User: I have an antibody Fv and its target, a carboxypeptidase regulatory-like domain-containing protein from Sphaerotilaceae.

Target: MELQLLRADGSPAADALVSLSDAPVPMPDLAAVADAAGRVSLELPPLPGRFVFNVWLDGRSHELPCHLATPVDRLVLRLPG

Starting design: VH: EVQLVESGGGLVQPGGSLRLSCAASGFSISDVVIHWVRQAPGKGLEWVGWINPVYGMTDYADSVKGRFTISADTSKNTAYLQMNSLRAEDTAVYYCAREIKSVWYWGQGTLVTVSS VL: DIQMTQSPSSLSASVGDRVTITCRASQDIFSFFAWYQQKPGKAPKLLIYSASKLNSGVPSRFSGSGSGTDFTLTISSLQPEDFATYYCQQNFRSPKTFGQGTKVEIK

Backbone model:
């Protein structure tokens, strides 16, 4: 699954650290650093349900819950302002 | 009492096959990730691979990819390591470990010896 | 693959000494890092996870510090039962990799 990370203003969240803190099934630690376009790829289970991402950017940590009704190939996450 | 018990180790000739078991008690493997890690005699630790037992999602170290297969049977609360095309360098104590949110708990290991 | 390099390879110390062991990752692993203790004939035992969090049941004389690429395990007052080999591990990416180990011997 590809994640597109955006800052509150809609610009790419480049260099953000993303980790998976919860998923519909138990998962090992998964983390990656977003590229200049704010994109990161994680090997997530292709399952519906609740996912929770932790995003660290600019010295701040954000917890982003996401509920997927169906499996998706790409997910957009927007950080709060 | 939380416990992981590895079994199925032994002596096998090069090119042979062996299947290890990792029997869990005191918790459900449906709630955890299972890792396999090996340690050659007198050497350090080498990660072999992991499985999510519910979905069957796996990953492997390059040194064993294509030769080893990790599987699980949640109804038996047991994970497995199928080892094919065994080589002398596969000789090691094989551990299984559960991971819950970065916390690993290990079994006591089972010895596999690959020798002519 | 992320290489984990421990220092020293071995050390000798007396009961009551402060002992430090260091580990360096070949790339930034943030705090996805653990310390393990292994005694002869036994499985590894988790001491520290997430770089600095003490595992349940581990004595408070053990502490971990660091983030990024440089990590330290400290034993504030060495006890006779702390004779063991210690391993660091990165838990950031597959393959999960371990340091080569540090053998701690009691004088």
């Amino acid at each position: 699954m590809e994640l597109q990370l955006l800052r509150a203003d809609g610009s790419p969240a480049a260099d953000a650290l993303v980790s998976l803190s919860d998923a519909p099934v138990p998962m090992p630690d998964l983390a990656a650093v977003a590229d200049a376009a704010g994109r990161v790829s994680l090997e997530l289970p292709p399952l519906p349900g609740r996912f929770v991402f932790n995003v660290w950017l600019d010295g701040r940590s954000h917890e982003l819950p996401c509920h997927l009704a169906t499996p998706v190939d790409r997910l957009v996450l927007r950080l709060p302002g | 009492e939380v416990q992981l018990v590895e079994s199925g180790g032994g002596l096998v000739q090069p090119g042979g096959s062996l299947r290890l078991s990792c029997a869990a008690s005191g918790f459900s493997i449906s709630d955890v990730v299972i890792h396999w890690v090996r340690q050659a005699p007198g050497k350090g630790l080498e990660w072999v691979g992991w499985i999510n037992p519910v979905y069957g999602m796996t990953d492997y170290a390059d040194s064993v990819k294509g030769r080893f297969t990790i599987s699980a049977d949640t109804s038996k609360n047991t994970a497995y390591l199928q080892m094919n095309s065994l080589r002398a360098e596969d000789t090691a104590v094989y551990y299984c470990a559960r991971e819950i949110k970065s916390v690993w708990y290990w079994g006591q290991g089972t010895l596999v010896t690959v020798s002519s | 693959d992320i290489q984990m390099t421990q220092s020293p390879s071995s050390l000798s110390a007396s009961v009551g000494d402060r002992v430090t062991i260091t580990c360096r990752a070949s790339q930034d692993i943030f705090s996805f890092f653990a310390w393990y203790q292994q005694k002869p004939g036994k499985a590894p035992k988790l001491l520290i996870y997430s770089a600095s969090k003490l595992n349940s049941g581990v004595p408070s004389r053990f502490s971990g510090s660091g983030s990024g690429t440089d990590f330290t395990l400290t034993i504030s007052s060495l006890q006779p039962e702390d004779f063991a080999t210690y391993y660091c591990q990165q838990n950031f990416r597959s393959p999960k990799t371990f340091g080569q180990g540090t053998k701690v011997e009691i004088k």

How does it sit?

Reply: With each chain numbered sequentially, the heavy chain covers the target's Val25–Pro28 and Glu43–Leu47 loop segments. The light chain lies against target Leu17, Ala31 and Val33, and both chains hydrogen-bond to target Asp29. All structures and binding outcomes here are computed, not measured.

User: Light Phe32 rests on target Asp29 and Ala31. Would p.Phe32Met be predicted to bind less well?

Reply: Yes, far less well, with no reliable pose. The ring may matter in these surroundings.

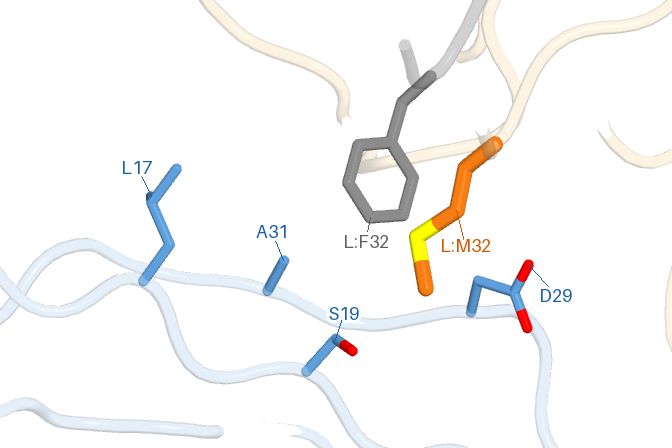
Light p.Phe32Met near target Asp29 and Ala31, overlaid on the earlier pose, with the old side chain gray, the new orange and the target blue. Dashes in these pictures mark polar contacts in a single prediction; some don't hold up in repeat predictions, and the text doesn't count them.

User: Heavy Asn52 touches target Val25 and hydrogen-bonds to Pro26's backbone. Weaker or stronger with p.Asn52Ser?

Reply: Stronger, in the prediction, making this the running best. Serine keeps the hydrogen bond and gives up Val25, so a smaller donor may fit more comfortably.

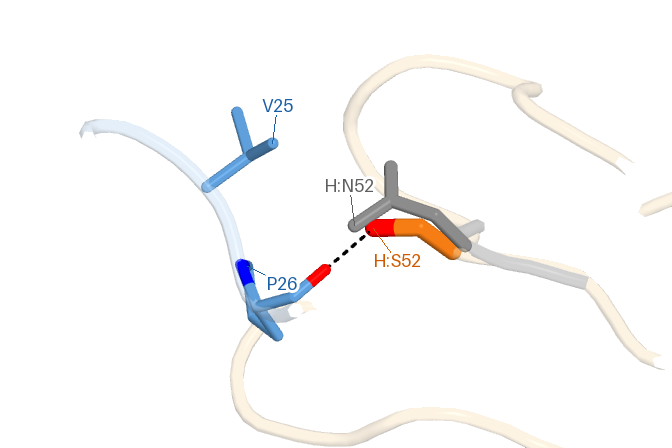
Heavy p.Asn52Ser beside target Val25 and Pro26.

User: Light Phe30 contacts target Leu17 and Val33, and light Phe32 target Asp29 and Ala31. Does p.Phe30Leu/p.Phe32Met do anything?

Reply: It greatly strengthens predicted binding, and both mutations stay. Light Leu30 meets target Leu17 and Trp56, while light Met32 adds target Ser19. Methionine's effect apparently depends on context, perhaps the smaller neighbor.

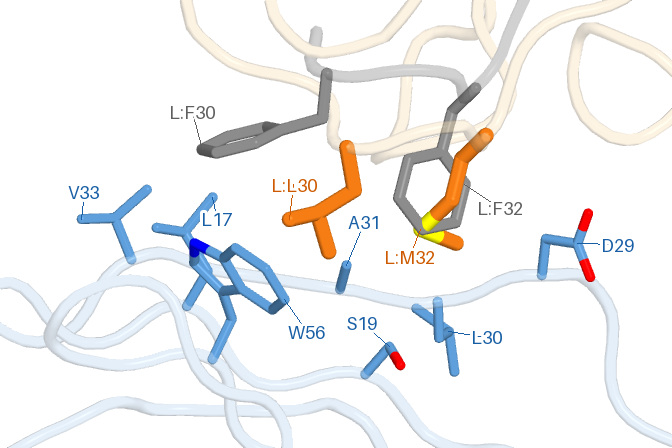
Light p.Phe30Leu/p.Phe32Met among target Leu17, Ser19, Asp29 and Trp56.

User: Heavy Val54 touches target Val25 and Pro26, heavy Ser102 bonds to target Asp29, and light Phe92 covers target Leu17 and Ala31–Val33. Does heavy p.Val54Tyr/p.Ser102Tyr with light p.Phe92Tyr improve the fit?

Reply: No, predicted binding worsens sharply, leaving no dependable pose. Crowding is plausible, but no single tyrosine can be blamed.

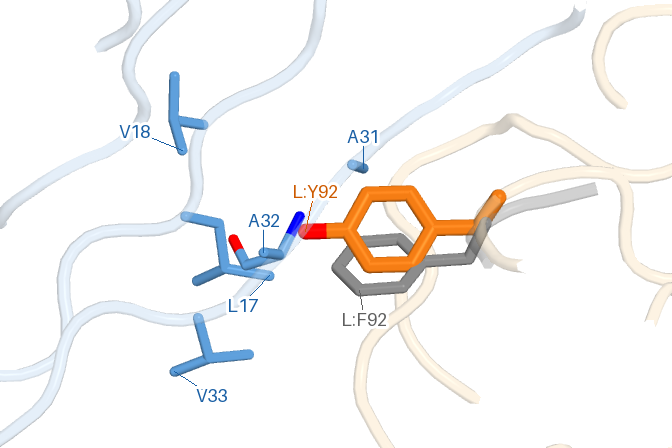
Light p.Phe92Tyr near target Leu17 and Ala31–Val33, overlaid on the earlier pose.

User: Heavy Glu99 touches target Pro28 and bonds to Asp29's backbone, despite their like charges. Might p.Glu99Phe bind more poorly?

Reply: Yes, far poorer binding is expected, and the pose is uncertain. The ring may be too bulky for this polar spot.

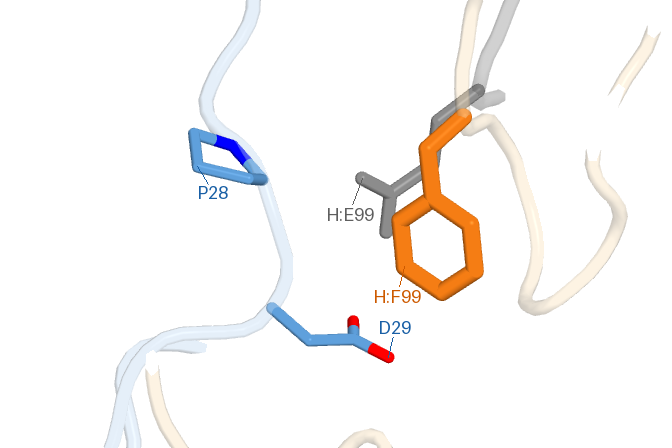
Heavy p.Glu99Phe near target Pro28 and Asp29, overlaid on the earlier pose.

User: Light Leu30 contacts target Leu17 and Trp56, and light Arg93 grazes target Ala31. Would p.Leu30Phe/p.Arg93Gln bind less well than the running best?

Reply: Yes, far less well, as modelled. Both positions keep their partners, but heavy-chain contacts with target Pro26, Pro28 and Pro45 disappear, suggesting a shifted fit.

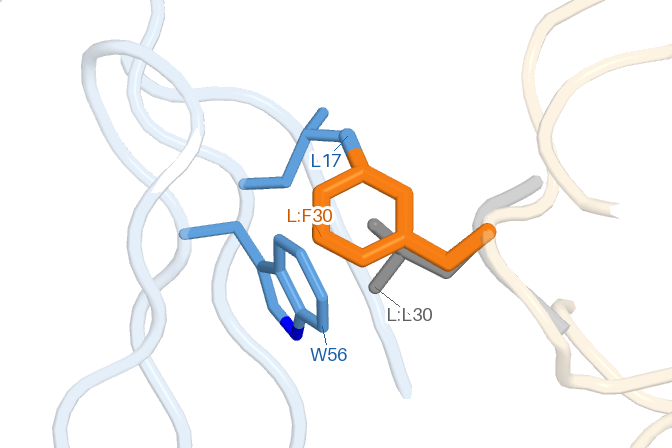
Light p.Leu30Phe beside target Leu17 and Trp56.

User: Weaker or stronger with light p.Leu30Phe alone, at that same Leu17 and Trp56 patch?

Reply: Predicted to be much weaker, with no trustworthy pose. This isolates leucine's value: alongside light Met32, a ring here probably fits badly.

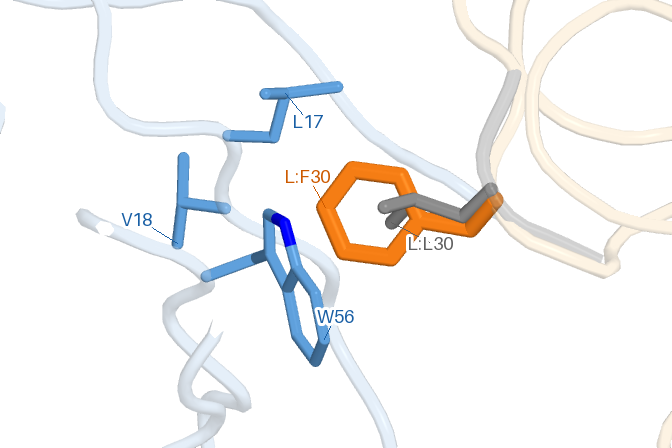
Light p.Leu30Phe near target Leu17 and Trp56, overlaid on the earlier pose.

User: Heavy His35 grazes target Pro28, heavy Tyr55 covers target Val25 and Pro45–Leu47, and heavy Ser102 bonds to target Asp29. What does p.His35Tyr/p.Tyr55Lys/p.Ser102Ala do?

Reply: It greatly weakens predicted binding, and no convincing pose emerges. Added bulk, a lost ring or a lost hydroxyl could each contribute.

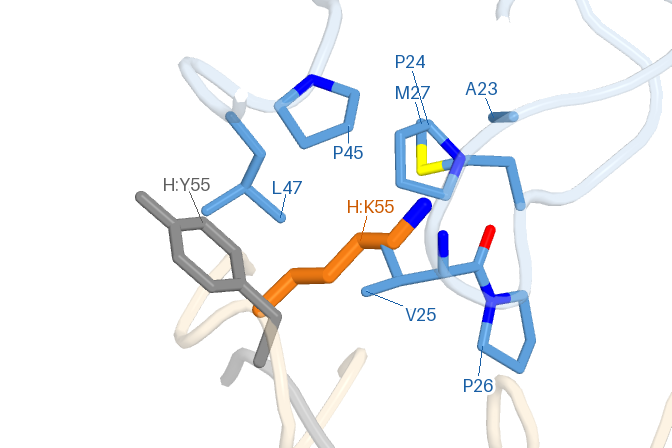
Heavy p.Tyr55Lys near target Val25, Pro45 and Leu47, overlaid on the earlier pose.

User: Back to heavy Glu99, against target Pro28 and Asp29. Does p.Glu99Asp improve the fit?

Reply: Yes, predicted binding improves, giving a new running best. Aspartate loses the packing and backbone bond yet remains near the like charge, so the contacts don't explain the gain.

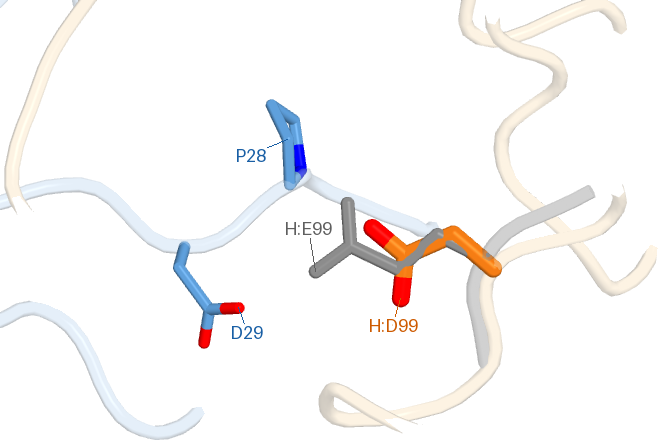
Heavy p.Glu99Asp beside target Pro28 and Asp29.

User: Heavy Tyr55 covers target Val25 and Pro45–Leu47, light Asn91 touches target Asp29, and light Arg93 grazes target Ala31. Might heavy p.Tyr55Phe with light p.Asn91Arg/p.Arg93Gln bind more poorly?

Reply: No, it is expected to bind better, and all three carry forward. Light Arg91 forms a salt bridge with target Asp29 while the others keep their contacts. That pairing is a plausible cause, though not isolated.

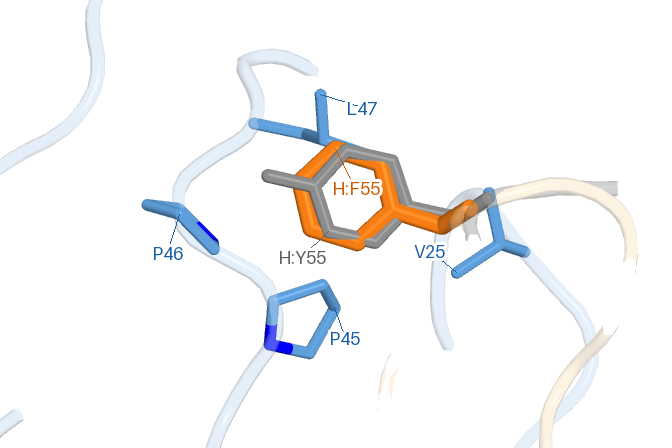
Heavy p.Tyr55Phe against target Val25 and Pro45–Leu47.

User: Heavy Ser102 bonds to target Asp29, and light Phe92 covers target Leu17 and Ala31–Val33. Would heavy p.Ser102Glu with light p.Phe92Ser bind less well?

Reply: Yes, far less well, by prediction. Heavy Glu102 puts negative charge beside target Asp29, and the salt bridge there disappears. Light Ser92 retains only a backbone bond to target Ala31. Repulsion and lost packing may both count.

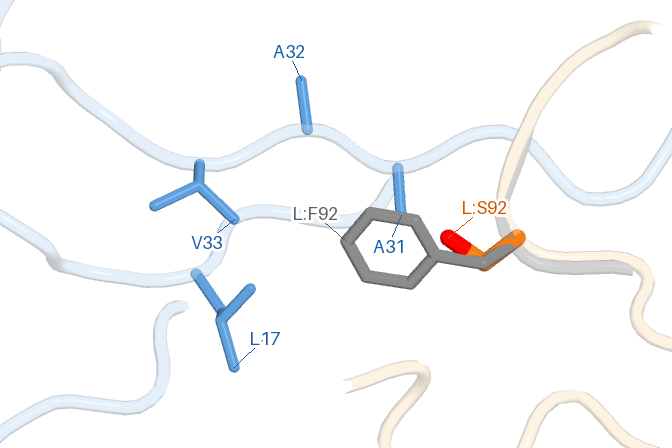
Light p.Phe92Ser beside target Leu17 and Ala31–Val33.

User: Heavy Val32 skims target Pro26, and heavy Ser102 bonds to target Asp29. Weaker or stronger with p.Val32Ile/p.Ser102Tyr?

Reply: Weaker, as computed. Isoleucine still only skims, and tyrosine leans on target Asp29 without hydrogen-bonding. Light Arg91's salt bridge goes too, perhaps outweighing heavy Lys101's new bond to target Ser21's backbone.

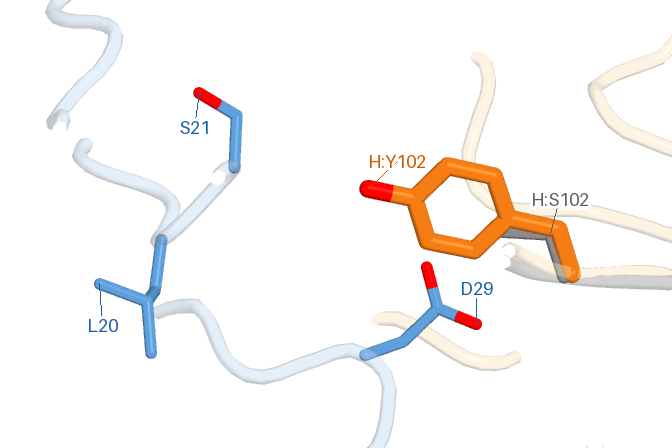
Heavy p.Ser102Tyr near target Ser21 and Asp29.

User: Heavy Val33 contacts target Pro26–Pro28, heavy Phe55 covers target Val25 and Pro45–Leu47, and light Arg91 pairs with target Asp29. What does heavy p.Val33Trp/p.Phe55Val with light p.Arg91His do?

Reply: It sharply weakens predicted binding. Tryptophan adds a bond to target Pro26's backbone, but valine misses target Pro46 and Leu47, and histidine trades the salt bridge for a hydrogen bond. The losses probably dominate.

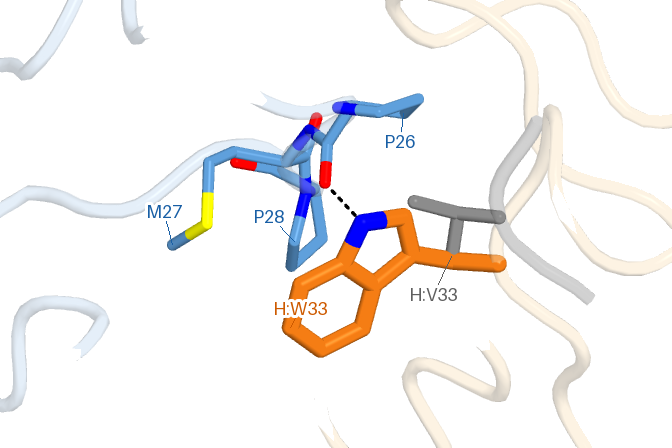
Heavy p.Val33Trp against target Pro26–Pro28.

User: Light Asp28 touches target Leu17. Does p.Asp28Arg improve the fit?

Reply: No, predicted binding is about unchanged, so aspartate stays. Arginine keeps that contact and bonds to target Asp15's backbone, perhaps too exposed to matter.

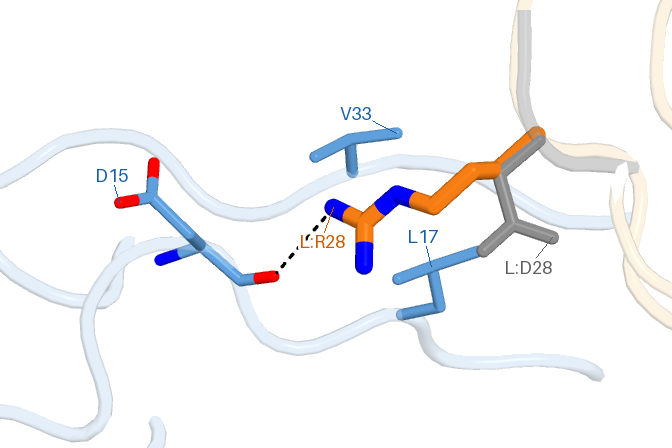
Light p.Asp28Arg near target Asp15 and Leu17.

User: Heavy Ser52 bonds to target Pro26's backbone. Might p.Ser52Arg bind more poorly?

Reply: Yes, poorer binding is expected. Arginine keeps the bond and adds packing there, but its heavy-chain neighbors lose contacts along target Val25–Met27, suggesting its bulk displaces them.

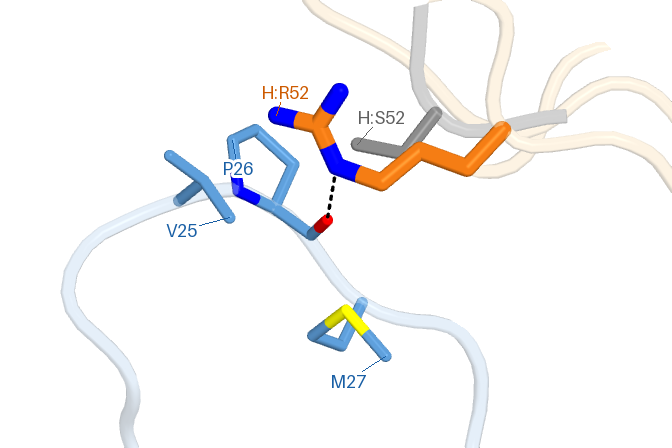
Heavy p.Ser52Arg beside target Val25–Met27.

User: Heavy Asp59 has no lasting target contact. Would p.Asp59Glu bind less well?

Reply: No, about as well in the prediction, and it isn't kept. Glutamate only brushes target Glu43, probably too lightly to count.

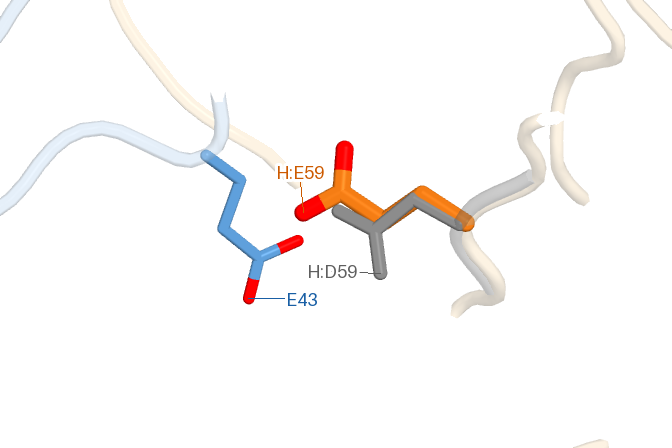
Heavy p.Asp59Glu near target Glu43.

User: Heavy Phe55 covers target Val25 and Pro45–Leu47. Weaker or stronger with p.Phe55His?

Reply: Neither, as modelled, so phenylalanine remains. Histidine loses target Pro45 but keeps the rest, suggesting another flat ring can serve.

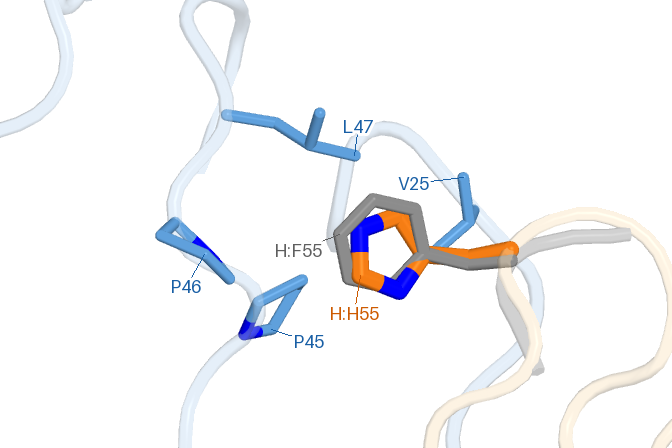
Heavy p.Phe55His against target Val25 and Pro45–Leu47.

User: Take heavy Phe55 on that same patch, and light Met32 on target Ser19 and Asp29–Ala31. Does heavy p.Phe55Tyr with light p.Met32Phe do anything?

Reply: Not really; the prediction is about neutral, and the running best stands. Tyrosine loses target Pro45, phenylalanine loses target Leu30 and Ala31, and light Arg91's salt bridge disappears. The contacts don't explain this tolerance, but methionine appears dispensable here.

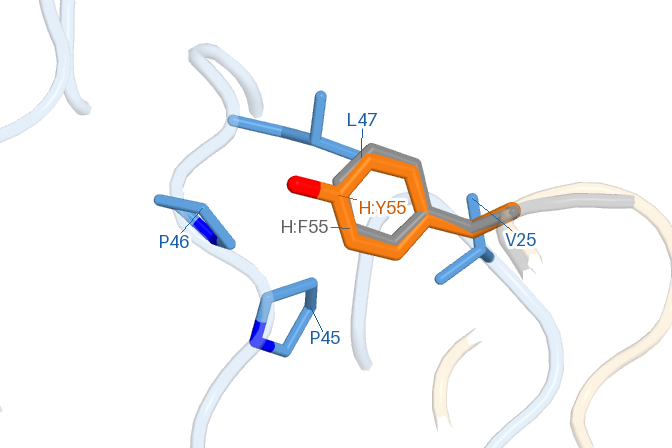
Heavy p.Phe55Tyr against target Val25 and Pro45–Leu47.

User: Which design is best overall, and what does this target want?

Reply: The best carries heavy p.Asn52Ser/p.Tyr55Phe/p.Glu99Asp and light p.Phe30Leu/p.Phe32Met/p.Asn91Arg/p.Arg93Gln. It is predicted to bind far better than the start, with a confidently modelled interface.

Final design: VH: EVQLVESGGGLVQPGGSLRLSCAASGFSISDVVIHWVRQAPGKGLEWVGWISPVFGMTDYADSVKGRFTISADTSKNTAYLQMNSLRAEDTAVYYCARDIKSVWYWGQGTLVTVSS VL: DIQMTQSPSSLSASVGDRVTITCRASQDILSMFAWYQQKPGKAPKLLIYSASKLNSGVPSRFSGSGSGTDFTLTISSLQPEDFATYYCQQRFQSPKTFGQGTKVEIK

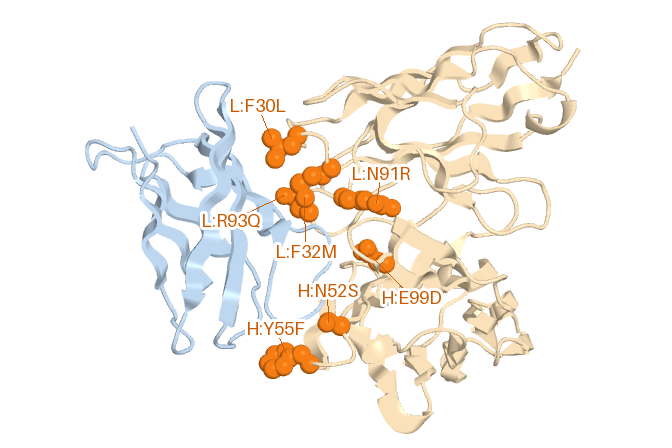
The final complex, with the target pale blue, the binder pale orange and changed side chains as orange spheres.

The predictions favor hydrophobic cover on both sides of a polar center. Over the target's proline-rich loops, heavy Val33, Trp50, Val54 and Met57 supply packing, heavy 52 suits a small hydrogen-bond donor, and heavy 55 accepts several rings. Around target Leu17, they favor leucine at light 30, with light Phe92 covering target Ala31–Val33 and methionine or phenylalanine at light 32.

At target Asp29, they favor aspartate at heavy 99 and, less certainly because these only changed in combinations, serine at heavy 102 and arginine at light 91. Heavy Lys101 also pairs with target Asp22.

They argue against bulk at heavy 52 and 99, phenylalanine at light 30 beside light Met32, and probably extra negative charge near target Asp29 or a small residue at light 92.